# Nanobody variants against a Bacillus DUF1653 domain-containing protein

A tryptophan on a β-strand was the landmark of this site on the DUF1653 domain-containing protein from Bacillus, and all three CDR loops of the starting nanobody touched it. All structures and binding effects described here were predicted by computation, and none was measured in a laboratory.

Target sequence: MRVKDLILNQFTKGKKYEITHYDEDNGFTKYKGAVEAIDSTSIFVIVYECDGEKDEGSTWIHWREIDAIEEIE

Starting nanobody: DVQLVESGGGLVQAGGSLRLSCAASGFTFGDYFMYWGRQAPGKGREWVSGIYPEFGSTAYAKSVKGRFTISRDNAKNTLYLQMNNLKPEDTALYYCARADRGPRRRTYWGQGTQVTVSS

The two are predicted to dock like this:
């Protein structure tokens, strides 16, 4: 089983998560959003909160940049 | 000067089809996740379908899966949505969007194209 599959299989499409994103340039960012798409390497998130602030946008996150996952609802 | 311009909307009877286009400029189109959203009158925005940069994975909202097909032509910098078996509940302003990466992202939206499905 590939490590990326272990990480990506934590997500169910349409469910909401708190996702901690890490990259070397920006450090840690916490998103609250709905995961609406998953491919072989990445998730696509419709975001409603970023680092505790209301947000209205989207992002897509590579599996290597996912530091923590918590299902919200 | 990122620009997204939707076209192809119109009035169509239930059971009919439309193909939407989104012309993109001002960025390297092939590098981005692109998606369609829609907003019906008096309602919030609804995610419809998205597609990864290359000929990668596509995803669909449950309400449109099996009826809508998203595609992209990176040579023409154009995103498409083929909408088949249209229903009155598909009536909405349809907009395309570019999803960015990273914490300082901007979401870029087109102005939208109206789709009206009569019963």
């Amino acid at each position: 089983m590939r490590v990326k599959d272990l990480i990506l299989n934590q997500f169910t499409k349409g469910k909401k998560y708190e996702i901690t994103h890490y990259d070397e340039d920006n450090g840690f960012t916490k998103y609250k959003g709905a995961v609406e798409a998953i491919d072989s390497t990445s998730i696509f998130v419709i975001v409603y909160e970023c680092d505790g602030e209301k947000d209205e946008g989207s992002t897509w996150i590579h599996w290597r940049e996912i530091d923590a996952i918590e299902e919200i609802e | 000067d990122v620009q997204l311009v939707e076209s192809g909307g119109g009035l169509v009877q239930a059971g009919g089809s439309l193909r939407l286009s989104c012309a993109a400029s001002g960025f390297t189109f092939g590098d981005y996740f692109m998606y369609w959203g829609r907003q019906a009158p008096g309602k919030g925005r609804e995610w419809v379908s998205g597609i990864y940069p290359e000929f990668g994975s596509t995803a669909y909202a449950k309400s449109v899966k099996g009826r809508f097909t998203i595609s992209r032509d990176n040579a023409k910098n154009t995103l498409y949505l083929q909408m088949n078996n249209l229903k009155p509940e598909d009536t909405a302003l349809y907009y395309c969007a570019r999803a960015d990466r990273g914490p300082r992202r901007r979401t870029y939206w087109g102005q939208g194209t109206q789709v009206t499905v009569s019963s």

Numbering runs sequentially along each chain and follows no antibody scheme. At the start, binder F33, Y35, W47 and Y52 covered a surface formed by that tryptophan, W60, and target A37, F44 and I46, while CDR3 ran beside target S58 and T59. Each design was made from and compared with the reference, meaning the best design up to that point. All changes were in the binder.

## D31G

D31G left computed binding about level, and the starting design remained the reference. Aspartate and glycine alike only grazed target W60 from this CDR1 position, which suggests that the side chain contributed little.

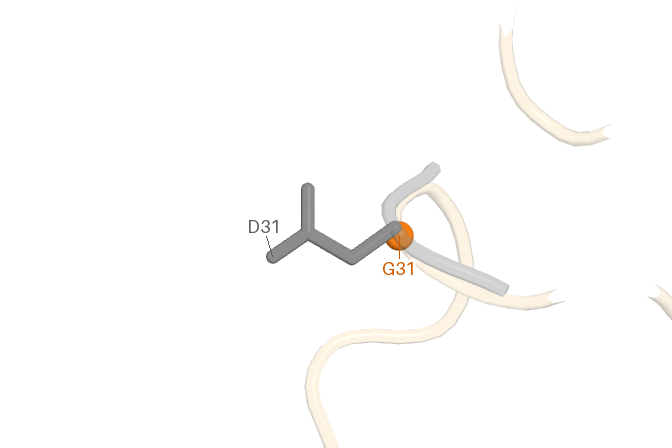
D31G, with no target residue near enough to draw; close-ups show old side chains in gray, new ones in orange and any target residues in blue. In every panel, a dashed line is a polar contact in that particular model; the text counts only contacts that most of the models share.

## P103S/R104W

P103S/R104W came out ahead in the prediction and became the reference. In CDR3, R104 had made no steady contact, whereas W104 lay against target Y31, V47, C50, D55 and E56. Position 103 traded proline's contacts with target N26 and T29 for a hydrogen bond from its backbone to T59, and binder G102 gained a backbone pairing with target W60. Burial of the broad indole ring is a plausible source of the gain, though neither change was tested alone.

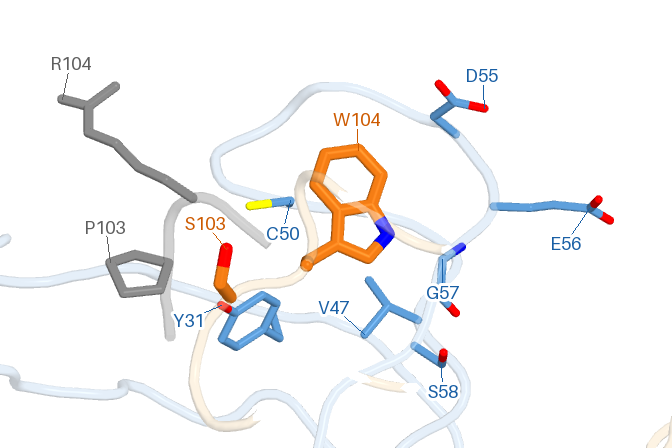
P103S/R104W near target Y31, V47, C50, D55 and E56, with the old binder laid onto the new pose.

## A99V

With A99V, computed binding went down sharply. The small CDR3 alanine had fitted against target F44 and S58 while its backbone hydrogen-bonded to W60. The valine variant had no reliable pose, so the cause is an inference: a branched side chain probably needed more room than this spot offered.

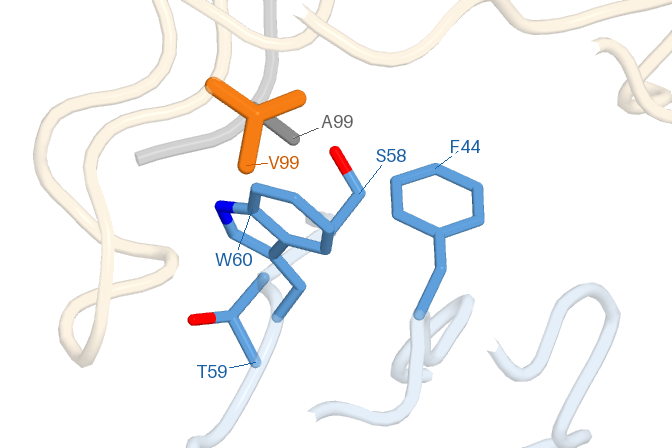
A99V beside target F44, S58, T59 and W60.

## R101P/S103T

R101P/S103T came out behind in the prediction. Binder R101 had touched target W60 and H62 and formed a salt bridge with E65, but proline kept only the W60 contact. T103 met target N26 in place of the backbone hydrogen bond to T59. The lost polar contacts or a stiffer CDR3 could each explain the decline.

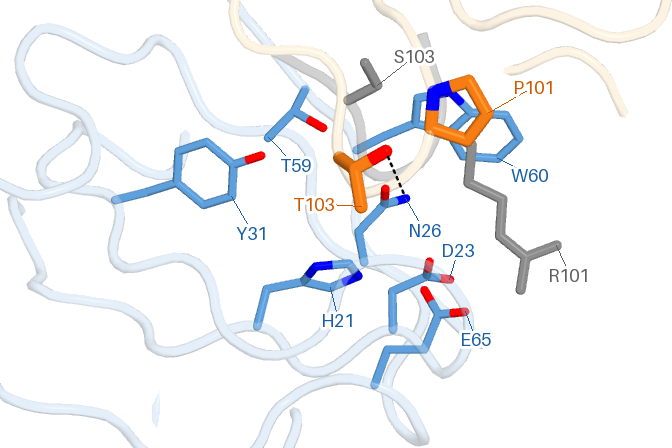
R101P/S103T among target residues including N26, T59, W60 and E65.

## Y52R/D100Y

The prediction put Y52R/D100Y far behind, without a dependable pose. In CDR2, Y52 had rested on target A37, D39 and W60 and hydrogen-bonded to the target backbone. In CDR3, D100 had used its own backbone to bond with target T59 and W60. A flexible charge in place of the ring, or new bulk beside the paired strand, may have upset these contacts.

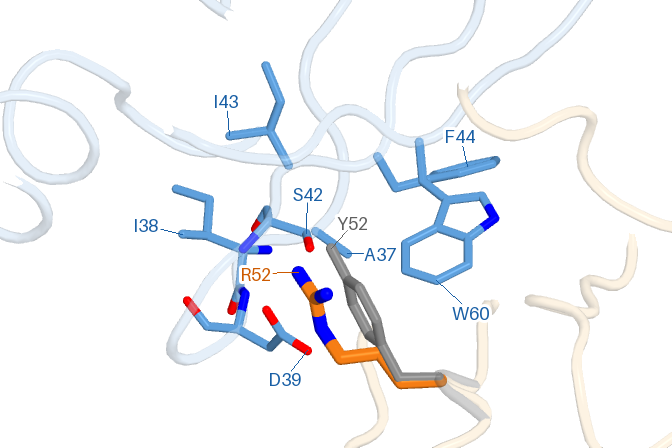
Y52R laid onto the earlier pose, near target A37, D39, S42, F44 and W60.

## F33S/Y35W

Computed binding fell steeply for F33S/Y35W, and the binder could not be placed with confidence. Both CDR1 rings had touched target F44, with F33 also reaching A37 and W60, and Y35 meeting I46 and hydrogen-bonding to S58. Serine would remove much of that nonpolar cover, while tryptophan would add bulk and lose the hydroxyl. Either might have been enough.

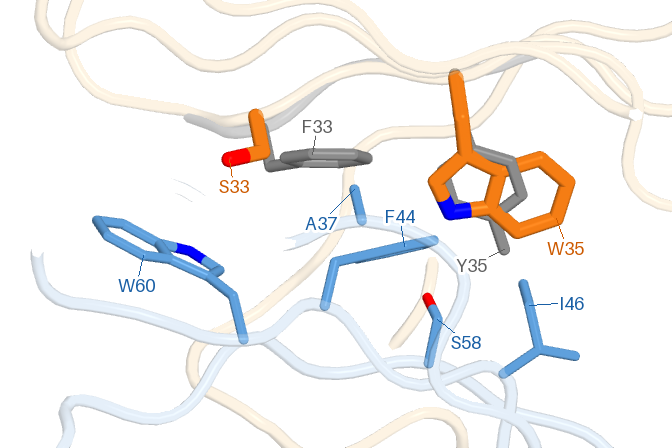
F33S/Y35W laid onto the earlier pose, with target A37, F44, I46, S58 and W60.

## R98K/R101W

R98K/R101W finished far behind the reference in the prediction and gave no trustworthy pose. Binder R98 had only brushed target S58, though it may have supported the base of CDR3. Tryptophan at 101 could not preserve arginine's salt bridge to target E65 and may have crowded W60.

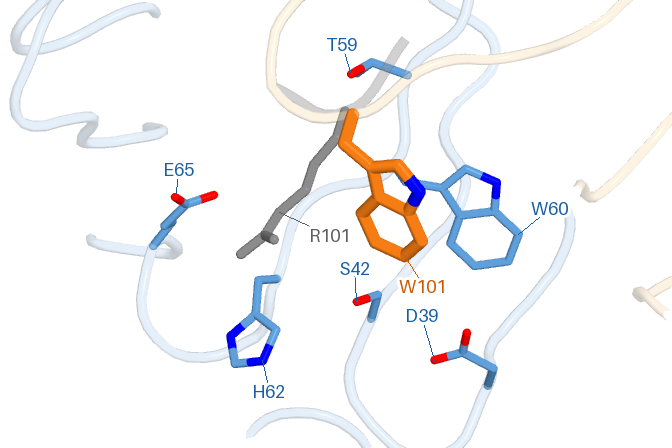
R101W near target W60, H62 and E65.

## Y35S/R101Y

For Y35S/R101Y, computed binding dropped a long way, and no convincing pose emerged. Serine was probably too short to replace binder Y35 against target F44, I46 and S58. Tyrosine at 101 also lacked the charge that had paired with target E65, so the loss could not be assigned to one position.

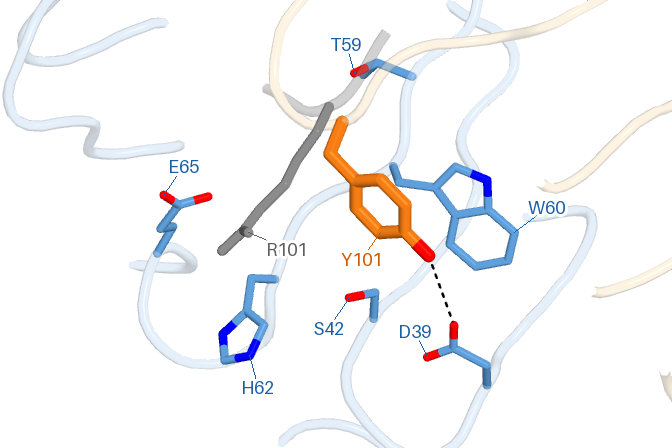
R101Y near target W60, H62 and E65.

## F33I/S57E

F33I/S57E came out far behind in the prediction, with its placement uncertain. Isoleucine was still hydrophobic but lacked the flat face that F33 had presented to target A37, F44 and W60. Binder S57 in CDR2 had skimmed target D39, so glutamate there may have added charge repulsion.

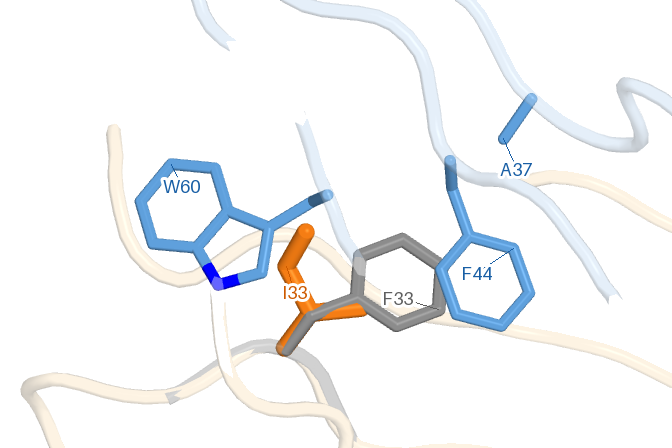
F33I laid onto the earlier pose, against target A37, F44 and W60.

## Y52F

Computed binding went up with Y52F, which was carried forward. Tyrosine had hydrogen-bonded to the backbone of target A37, S42 and F44. Phenylalanine gave up those bonds and the W60 contact, yet nestled against target A37, I38, D39, S42, I43 and F44. This change isolated the hydroxyl, and a closer fit of the ring apparently outweighed its hydrogen bonds.

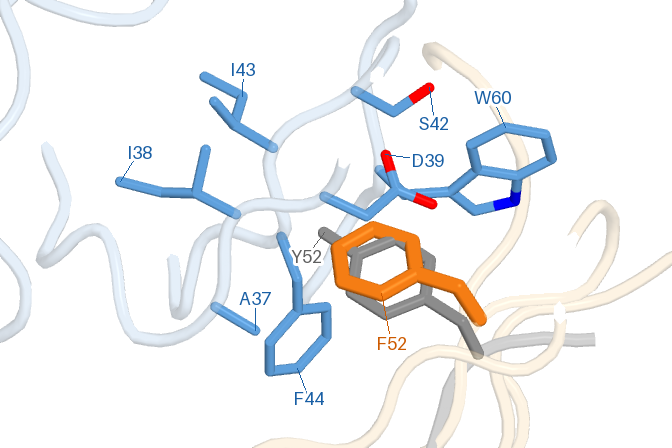
Y52F among target A37, I38, D39, S42, I43, F44 and W60.

## F55S/S103P

F55S/S103P moved ahead in the prediction and became the reference. In CDR2, F55 had found no steady partner, whereas S55 hydrogen-bonded to target D39, as suits a hydroxyl beside a carboxylate. The restored P103 touched target H21 and N26, and its backbone bonded to Y31 instead of T59. Binder D100 also gained a backbone pairing with target S58. Either loop could have supplied the improvement.

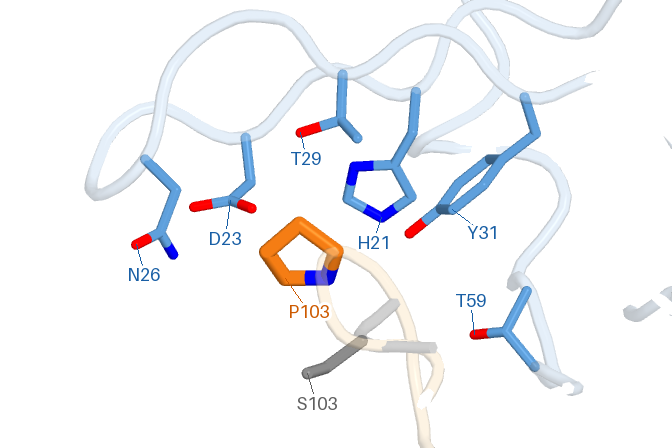
S103P near target H21, N26, Y31 and T59.

## A99E/W104M

A99E/W104M sent computed binding far down. E99 kept alanine's contacts with target F44 and S58 and added a hydrogen bond to S58, but neighbouring binder D100 lost its backbone bonds to target S58 and T59. M104 made no lasting contact, where the W104 backbone had bonded to target Y31 and T59. A larger residue at 99, the missing indole, or both may have shifted CDR3 along the strand.

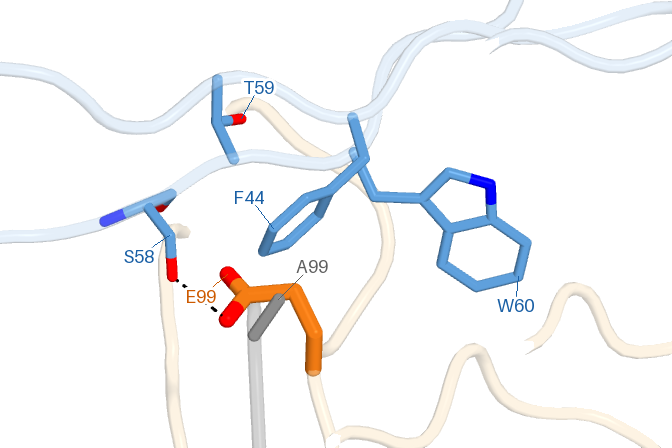
A99E beside target F44, S58, T59 and W60.

## F33L/S55K

In the prediction, F33L/S55K trailed by a wide margin. L33 still reached target F44 and W60 but lost A37. K55 lost serine's hydrogen bond to target D39 and formed no steady salt bridge despite its opposite charge. Binder F52 also slipped off target I43, suggesting a looser fit across this patch.

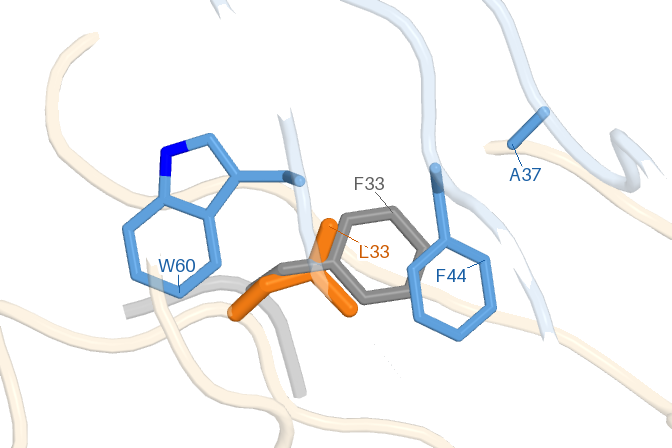
F33L against target A37, F44 and W60.

## F52Y/A59K

Computed binding went down heavily with F52Y/A59K, leaving no reliable pose. F52 had covered the target from A37 to D39, plus S42 and I43, and binder A59 in CDR2 had also touched A37. Earlier references had accommodated Y52, so a long, charged lysine at 59 was the likelier cause of so large a fall, though it was not isolated.

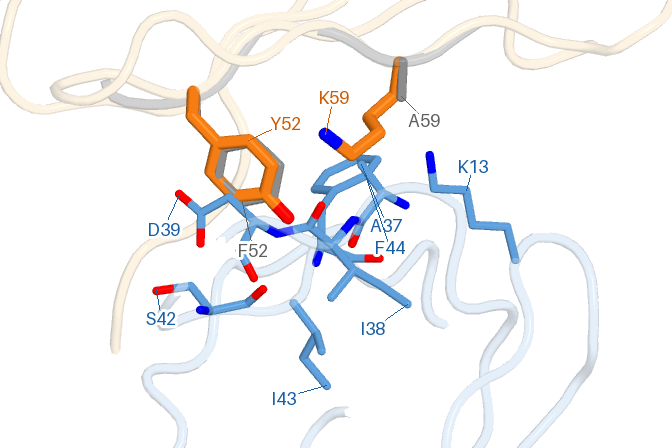
F52Y/A59K laid onto the earlier pose, near target residues including K13, A37, D39 and F44.

## P103S/R105L

P103S/R105L fell behind in the prediction. Binder R105 had contacted target Y31 and C50, formed a salt bridge with D55 and paired with the S58 backbone, but leucine held none of these. S103 merely grazed target Y31 and lost proline's contacts with H21 and N26. Both losses may have loosened CDR3.

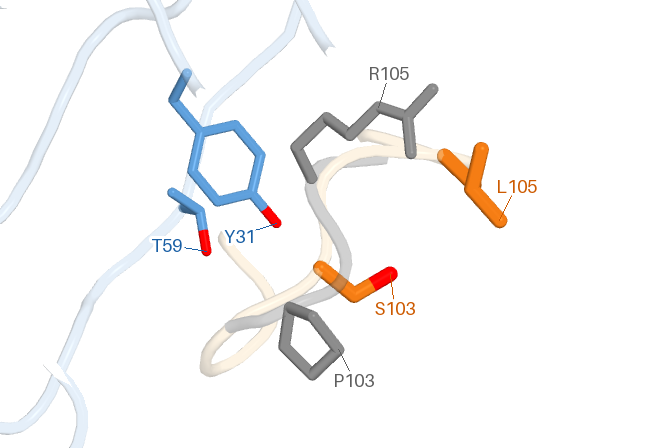
P103S/R105L near target Y31 and T59, with the old binder laid onto the new pose.

## D100S/G102R

D100S/G102R raised computed binding and was kept. G102 had offered only backbone bonds to target T59 and W60. R102 instead reached target H21 and N26, formed a salt bridge with D23, and hydrogen-bonded to T29 and the G27 backbone, while binder P103 gave up its contacts in that area. S100 retained backbone bonds to target S58 and T59 but lost the one to W60. Framework R45 of the binder regained a salt bridge with target E56. The new polar network around R102 plausibly helped, although its share could not be separated from that of D100S.

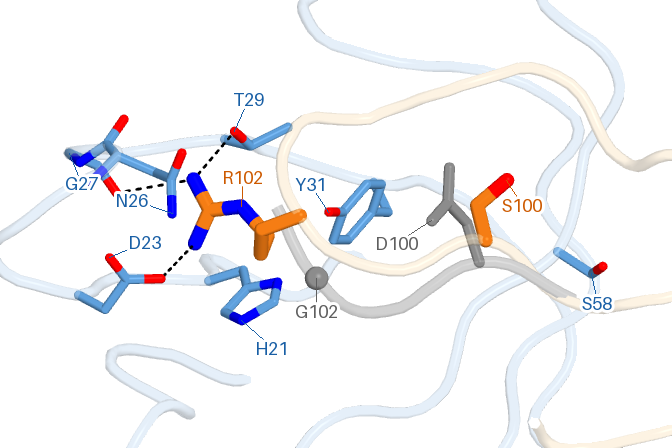
D100S/G102R near target H21, D23, N26, G27, T29 and S58, with the old binder laid onto the new pose.

## Y52F/F55S/D100S/G102R/R104W

The best design overall carried these five changes, with position 103 back at its original proline. It came out far ahead of the start in the prediction, and its interface was modelled with confidence.

Final sequence: DVQLVESGGGLVQAGGSLRLSCAASGFTFGDYFMYWGRQAPGKGREWVSGIFPESGSTAYAKSVKGRFTISRDNAKNTLYLQMNNLKPEDTALYYCARASRRPWRRTYWGQGTQVTVSS

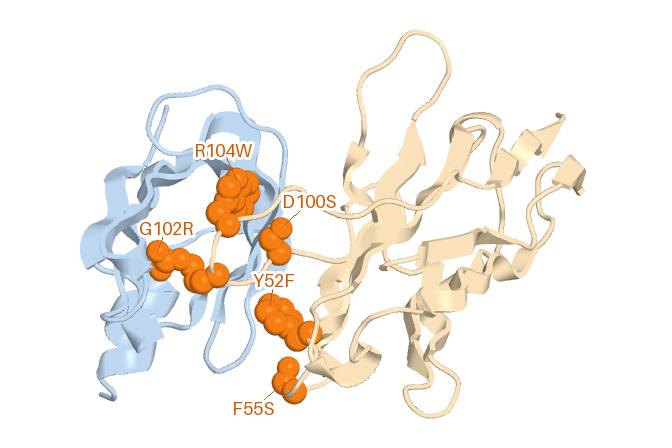
The whole final complex, with the target in pale blue, the binder in pale orange and side chains that differ from the start as orange spheres.

## What the predictions favored

The predictions favored aromatic cover over target A37, F44 and W60, supplied by binder F33, Y35, W47 and F52. Phenylalanine did better than tyrosine at 52, and alanine did far better than valine at 99, beside the stretch where CDR3 hydrogen-bonded to target S58 and T59. Those two preferences came from single changes, while the rest were inferred from pairs and contacts.

Around that core, the favored binder had a small hydrogen-bond donor at 55 for target D39, an arginine at 102 for target D23 and its neighbours, and a tryptophan at 104 against target Y31, V47 and C50. It also kept R101 beside target W60. The predictions argued against enlarging A99 or A59, swapping the F33 ring for a small or aliphatic side chain, and replacing Y35, R101, W104 or R105.